# Tuning a minibinder against a DUF1573 domain-containing protein

The target, a DUF1573 domain-containing protein from Crocinitomicaceae: MKLGIFLIITTLGAFVSCTNNAGQLAEERKENFAALLEKPTEISFEEDAFDFGKVVDGEKVQHTFHFTNTGDKSLVLIDVKGSCGCTVPENWPKAPIQPGETAQIDVTFDSKNRVGIVRKTVRIQANTNPSVTTLTITGEVTEKI

The starting minibinder, 89 residues long: DEEYYYDDEKKDEAKRLYRIFYLAVLLSEEFPEEVKDSKEFKEFKEAIEKDKEDMKEPTKKFIKKLEENGLLKEPFKEFVEFLKELINQ

The site combines a helical stretch of the target (R29, F33, L36), a strand (I78, D79, K81) and loop residues including V76, K94, A95 and P96. The binder initially meets it mainly through helices 1 and 5. Nothing here was measured in a lab: structures and outcomes alike are computed. Each variant is compared with the incumbent, the best design so far.

## 1. Positions 18 and 30

Were the binder to take on Y to F at position 18 and E to D at position 30, the predicted result would be a large loss of binding. Neither original residue holds a steady target contact, so the contacts do not explain why the variant cannot be docked with confidence.

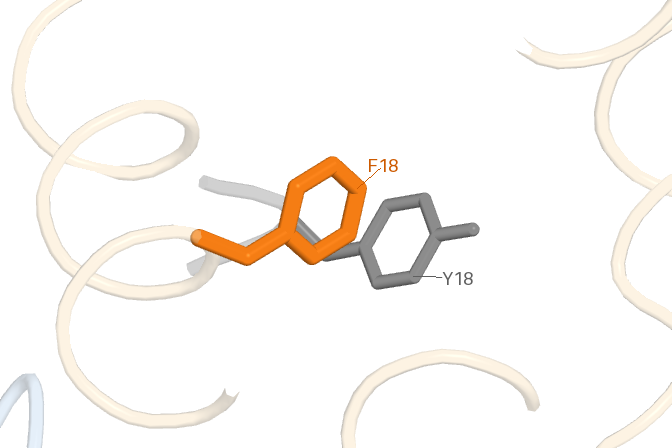
Y to F at position 18 on the incumbent's pose, old side chain gray and new orange, with no target residue (otherwise blue) near enough to draw. In every panel, a dashed line is a polar contact in that particular model; the text follows the consensus of the predictions, so the two can differ.

## 2. Positions 27 and 85

For L to M at position 27 with E to Q at position 85, predicted binding is down. The binder's L27 only grazes the target, but its E85 forms a salt bridge with target R29, which a neutral amide cannot keep. That may be the cost, though no reliable pose emerges.

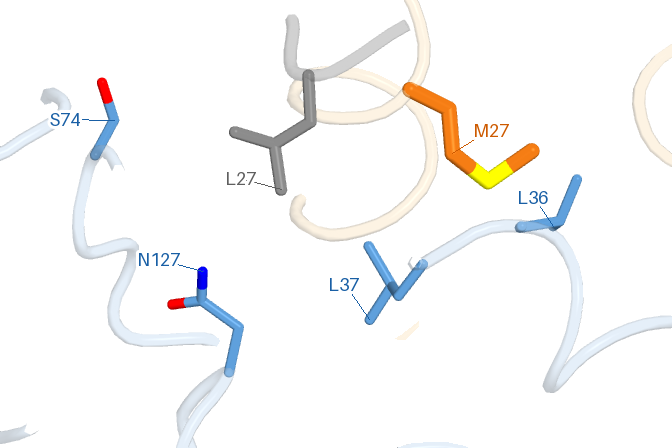
L to M at position 27 on the incumbent's pose, near target L36, L37, S74 and N127.

## 3. Positions 19 and 75

R to I at position 19 with P to Y at position 75 is a probable impairment, and a large one. The binder's R19 lies against target I78 and hydrogen-bonds to its backbone, which an isoleucine side chain cannot do. Tyrosine also adds bulk where P75 meets target A35 and L36. Either could explain the uncertain docking.

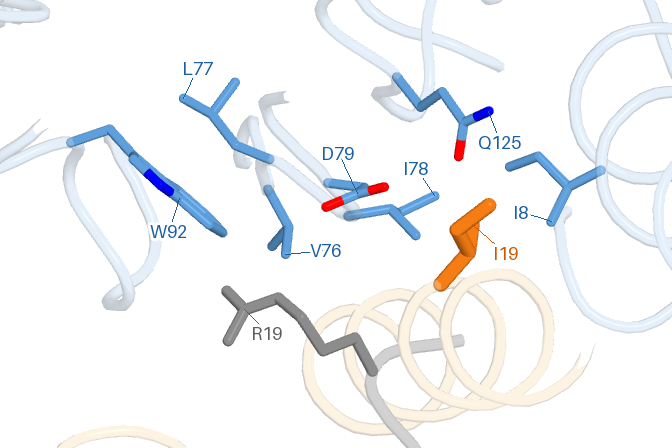
R to I at position 19 on the incumbent's pose, near target I78, D79 and W92.

## 4. Positions 23 and 78

What L to Y at position 23 and E to D at position 78 produce is much tighter predicted binding. The binder's L23 rested on target V76 and N127. Y23 keeps V76, reaches K94 and hydrogen-bonds to the K94 backbone. On helix 5, binder position 78 trades a hydrogen bond to target N32 for a salt bridge and a backbone hydrogen bond with R29.

The pose shifts: binder R19 gains a salt bridge with target D79 and packing on W92, while binder E49 leaves target A95. The added polar anchors plausibly help, but neither change can take sole credit. Both carry forward in the new incumbent.

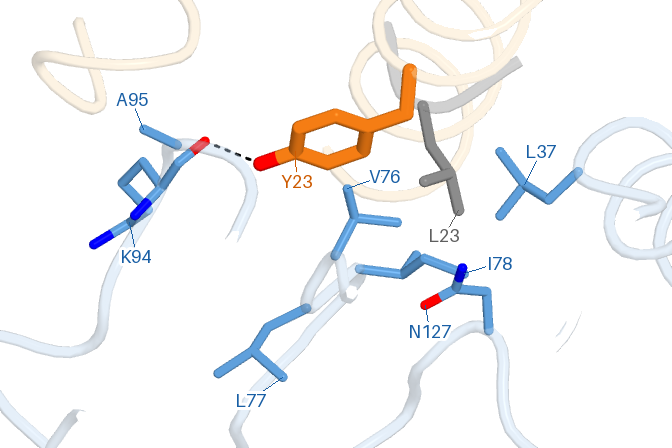
L to Y at position 23, near target V76, K94, A95 and N127.

## 5. Positions 23 and 34

In a word, Y to N at position 23 with E to K at position 34 is predicted to be better, and by a wide margin. The smaller N23 keeps the contact with target V76 and the hydrogen bond to the K94 backbone, and now packs against A95 and P96. Binder position 34 has no steady contact before or after.

Along helix 1, binder Y22 gains target A95, and binder L27 gains target L37 and E38. Binder R19 and D51 give up packing on target I78 and K94, respectively. I infer that a compact amide lets the helix seat more closely, although K34 may contribute indirectly. This variant becomes the incumbent.

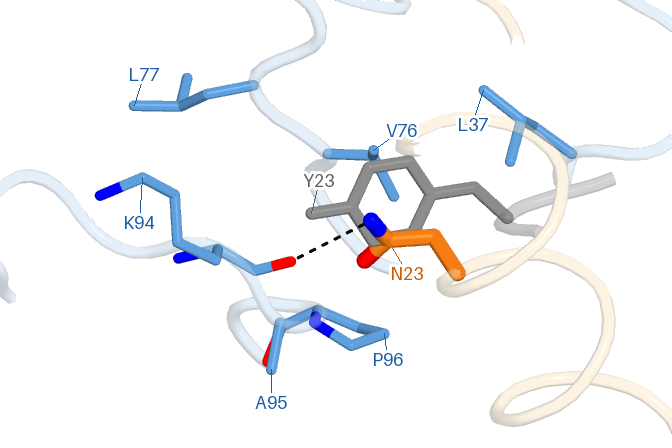
Y to N at position 23, near target V76, K94, A95 and P96.

## 6. Positions 26 and 49

With L to N at position 26 and E to Q at position 49, the binder would be expected to lose much of its binding. No convincing pose remains. The binder's L26 covers target A95 and P96, a nonpolar patch probably ill suited to an amide there, and Q49 removes a negative charge beside target K94.

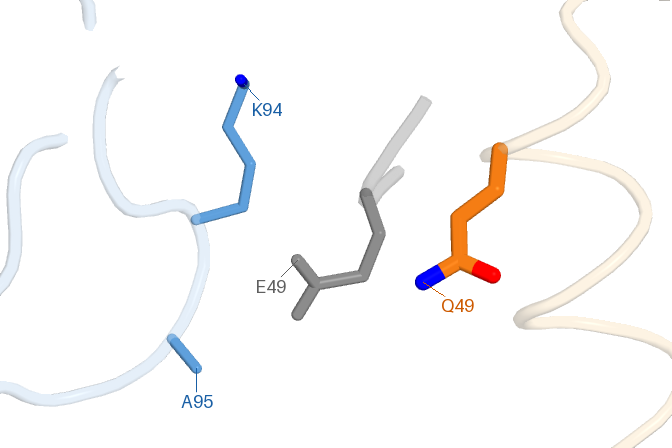
E to Q at position 49 on the incumbent's pose, near target K94 and A95.

## 7. Positions 16 and 79

The computed call for R to F at position 16 and F to L at position 79 is that binding falls sharply. The binder's F16 touches target I78 and Q125 but forfeits the salt bridge to D79, a likely cost. Its L79 still meets target F33 and L36 with a smaller side chain. Binder I20 gains target F33, while binder A24 loses L36.

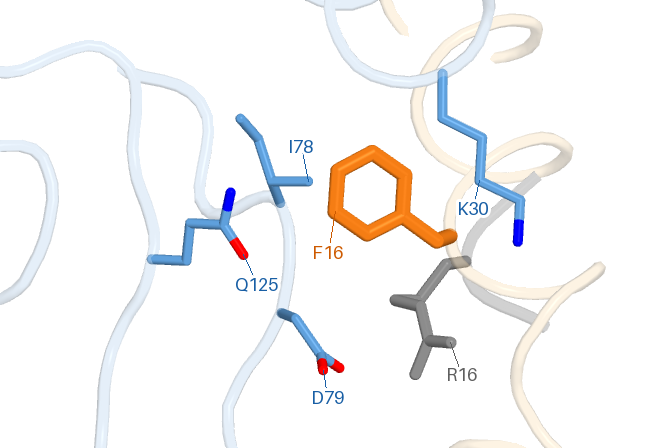
R to F at position 16, near target K30, I78, D79 and Q125.

## 8. Positions 5 and 26

Y to W at position 5 with L to Y at position 26 makes a severe impairment probable. The binder's Y5, in the N-terminal loop, lies on target K81 and C84, and its L26 on A95 and P96. Both replacements are bulkier and may crowd these contacts, but there is no trustworthy pose to check.

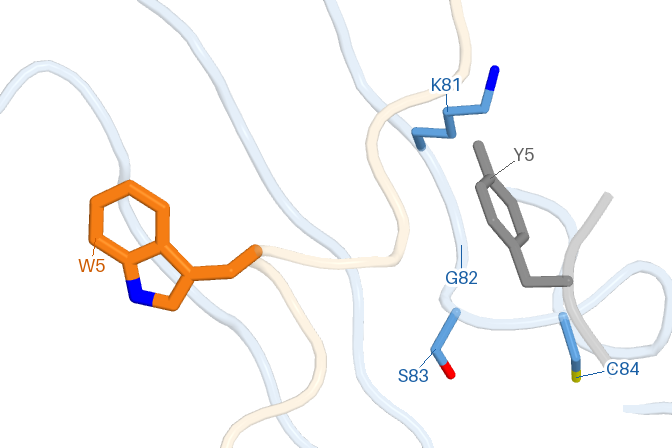
Y to W at position 5 on the incumbent's pose, near target K81, G82, S83 and C84.

## 9. Positions 3 and 23

E to D at position 3 and N to Y at position 23 produce far weaker predicted binding, with no settled pose. Aspartate shortens a side chain that reaches target C84 and K120. Tyrosine was accommodated at 23 in variant 4, so it is not forbidden, but restoring it may undo the closer fit against target A95 and P96.

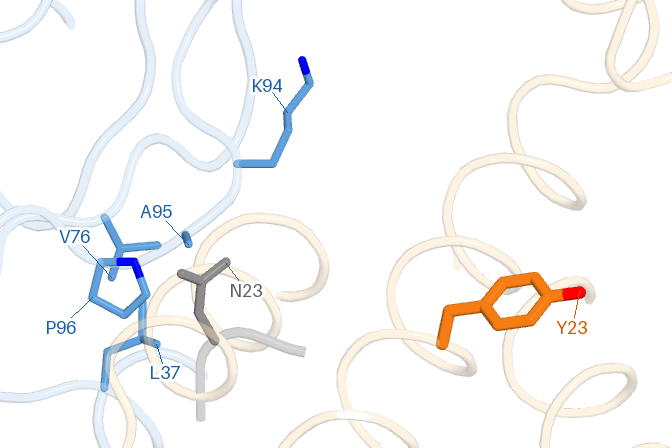
N to Y at position 23 on the incumbent's pose, near target V76, K94, A95 and P96.

## 10. Positions 2 and 27

I would sum up E to D at position 2 with L to K at position 27 as much worse in prediction. The binder's E2 only brushes target R114, whereas its L27 nestles against L37, E38 and P96. Putting a charge into that partly nonpolar contact seems the likelier problem, though the variant's placement is uncertain.

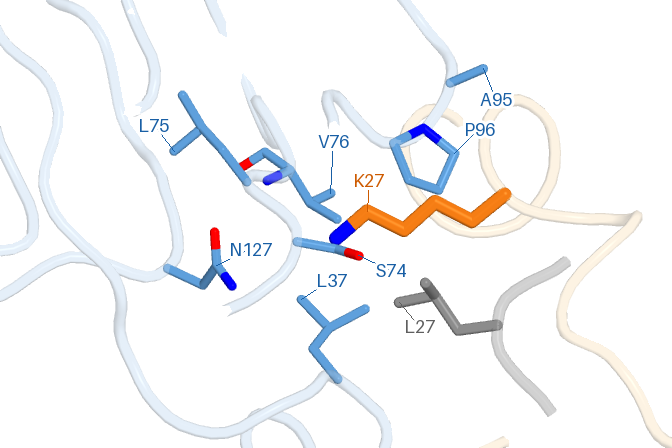
L to K at position 27 on the incumbent's pose, near target L37, V76 and P96.

## 11. Positions 17 and 79

Were the binder to adopt L to V at position 17 and F to Y at position 79, modelled binding would drop. Position 17 makes no steady contact either way. The binder's Y79 still sits on target F33 and L36, and its D1 gains a salt bridge with K120. The contacts offer no clear cause, though a hydroxyl may suit this greasy patch poorly.

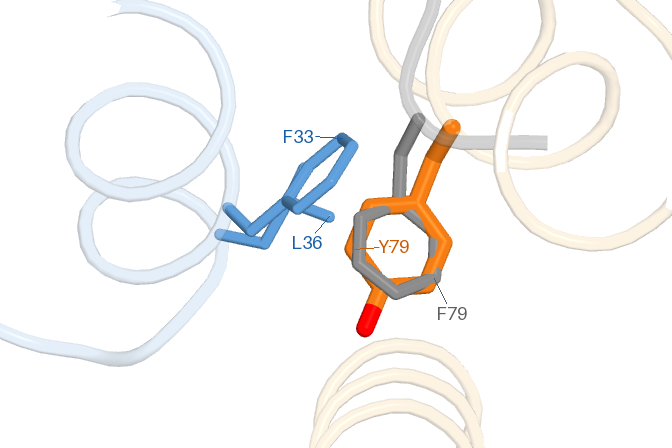
F to Y at position 79, near target F33 and L36.

## 12. Positions 20 and 48

For I to F at position 20 with I to Q at position 48, predicted binding is far down, and the docking is unreliable. A phenyl ring may not fit where the binder's I20 meets target I78. Its I48 hardly reaches target K94, but a polar replacement could disturb the binder's own packing.

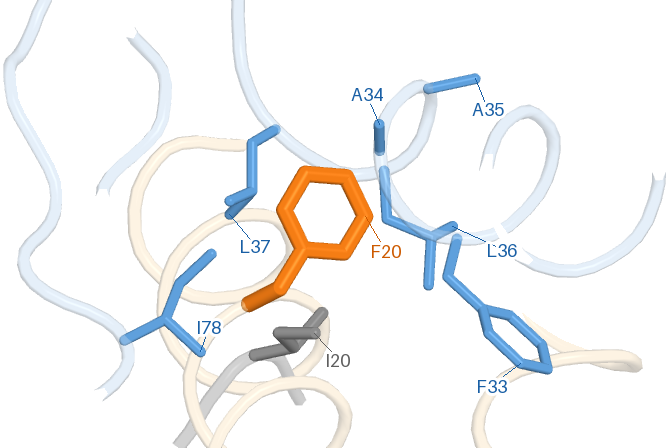
I to F at position 20 on the incumbent's pose, near target F33, L36, L37 and I78.

## 13. Positions 17 and 23

L to I at position 17 with N to L at position 23 is a probable heavy impairment, leaving no dependable pose. Binder position 17 has no lasting target contact. Leucine is close to asparagine in size but has no polar side-chain group, so I suspect loss of the hydrogen bond to the target's K94 backbone.

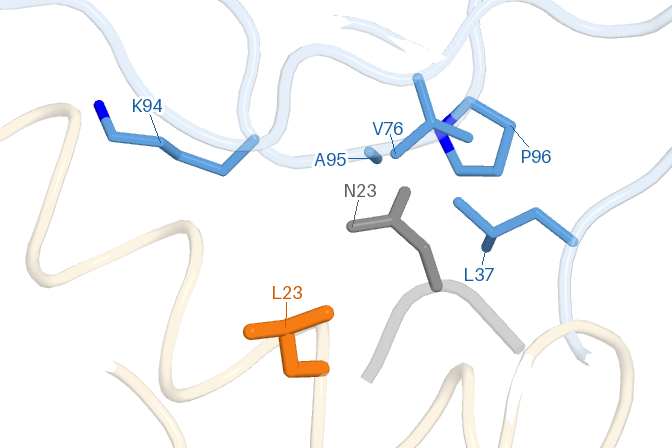
N to L at position 23 on the incumbent's pose, near target V76, K94, A95 and P96.

## 14. Positions 4 and 22

What Y to W at position 4 and Y to K at position 22 yield is much weaker computed binding. The binder's Y4 merely skims target C84 and G85, while its Y22 leans on K94 and A95. Lysine removes that ring and may repel target K94, although no firm pose is available to confirm it.

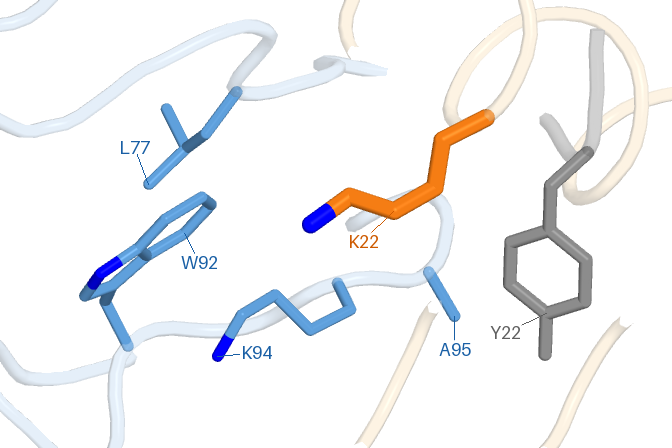
Y to K at position 22 on the incumbent's pose, near target W92, K94 and A95.

## 15. Positions 23 and 48

The short verdict on N to Y at position 23 with I to F at position 48 is a prediction of far worse binding. The pose is again unresolved, and binder I48 is marginal to the interface. Tyrosine has now fared badly with two different partner changes, which suggests, without isolating it, that N23 mattered in variant 5.

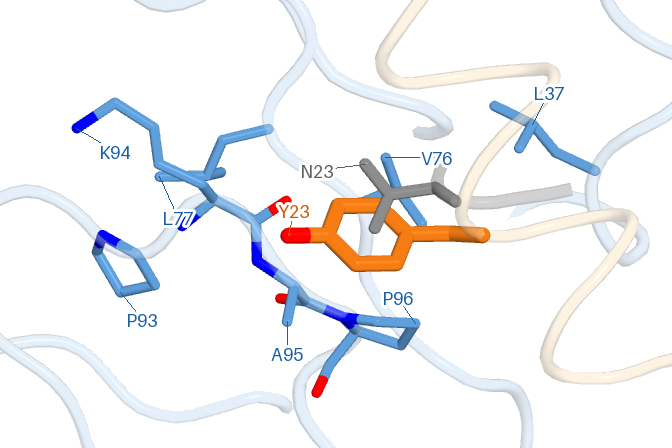
N to Y at position 23 on the incumbent's pose, near target V76, K94, A95 and P96.

## 16. Positions 19 and 23

Given R to K at position 19 and N to L at position 23, the expected result is a major loss of binding, with no credible pose. Lysine keeps the charge but lacks the broad guanidinium of binder R19, which engages target D79, W92 and the I78 backbone. With N23 also gone, both of helix 1's hydrogen bonds to the target backbone are at risk.

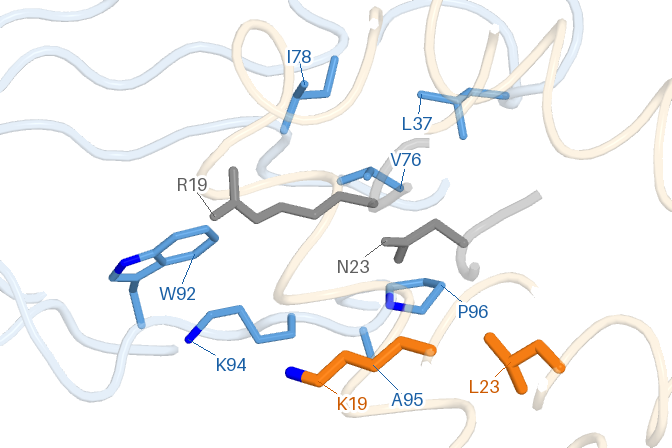
N to L at position 23 and R to K at position 19 on the incumbent's pose, near target I78, W92, K94 and P96.

## 17. Positions 46 and 53

With E to K at position 46 and E to D at position 53, predicted binding is steeply down. Neither position steadily touches the target, before or after. Yet binder Y22 loses target A95 and binder N23 loses A95 and P96, while binder F76 gains target L36. The effect looks indirect, and the contacts do not reveal its origin.

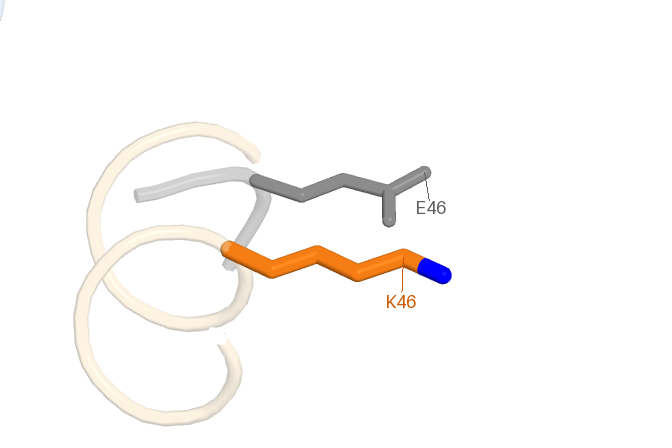
E to K at position 46, with no target residue near enough to draw.

## 18. Positions 16 and 23

R to N at position 16 with N to W at position 23 amounts to a probable large impairment. The binder's N16 scarcely reaches target I78, D79 and W92. Its W23 keeps the K94 backbone hydrogen bond and the A95 and P96 contacts, but loses V76.

The pose shifts, with binder R19 moving onto target K94 and binder Y22 leaving A95. The salt bridges from binder R16 and R19 to target D79, and from binder D12 to target K81, all disappear, which plausibly accounts for much of the loss.

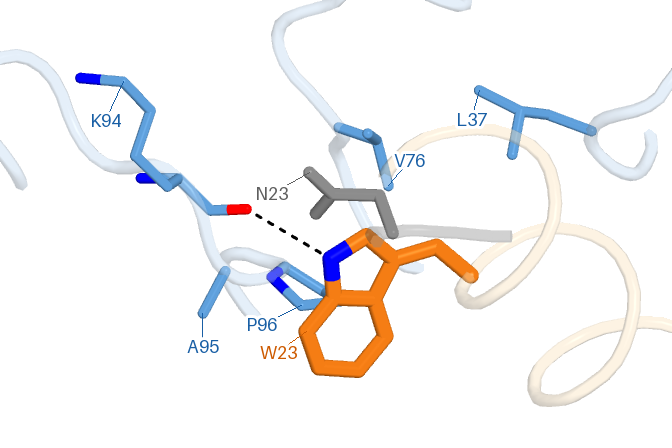
N to W at position 23, near target V76, K94, A95 and P96.

## 19. Positions 16 and 82

R to F at position 16 and F to E at position 82 produce weaker predicted binding. The binder's F16 contacts target K30 and I78, again without the D79 salt bridge. Its E82 stays against target F33 and pairs with R29, as does its E13. Binder I20 gains target F33, while binder L27 loses L37. The new charge pairs apparently do not make up for what is removed.

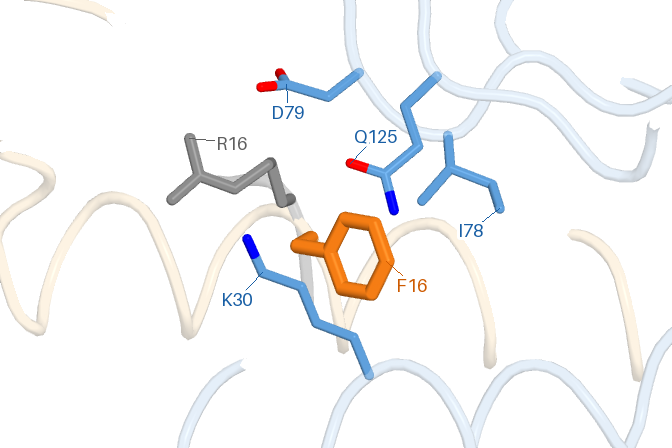
R to F at position 16, near target K30, I78, D79 and Q125.

## What this target wants

The best design is variant 5, with a confidently modelled interface and much stronger predicted binding than the start. It carries L to N at position 23, E to K at position 34 and E to D at position 78.

Its sequence: DEEYYYDDEKKDEAKRLYRIFYNAVLLSEEFPEKVKDSKEFKEFKEAIEKDKEDMKEPTKKFIKKLEENGLLKEPFKDFVEFLKELINQ

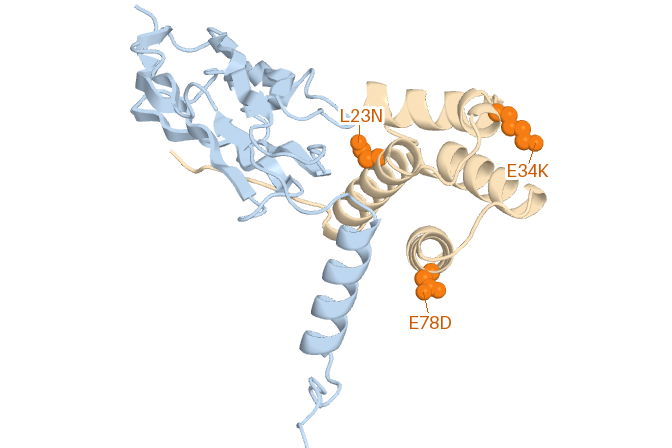
The final complex, target pale blue and binder pale orange, with side chains that differ from the start as orange spheres.

Every variant made two changes, so preferences at single positions are inferences. The predictions favor a helix 1 with polar anchors: arginines at 16 and 19 facing target D79, aspartate at 12 facing K81, and a compact asparagine at 23 bonding to the K94 backbone. Around these, they favor binder I20 on target I78, Y22 and L26 on the K94 to P96 loop, and L27 against L37 and P96.

On helix 5, they favor keeping P75, F79 and F82 over the target's hydrophobic F33 and L36. Aspartate at 78 arrived with a predicted gain, though its pairing with target R29 is not among the final contacts. At the edges, binder E3 and Y5 rest on target C84, and binder E49 on target K94.

The predictions argue against replacing either arginine, putting leucine or an aromatic at 23 in place of asparagine, and adding bulk or polarity at the nonpolar contacts. Even changes away from the interface can carry a large predicted cost.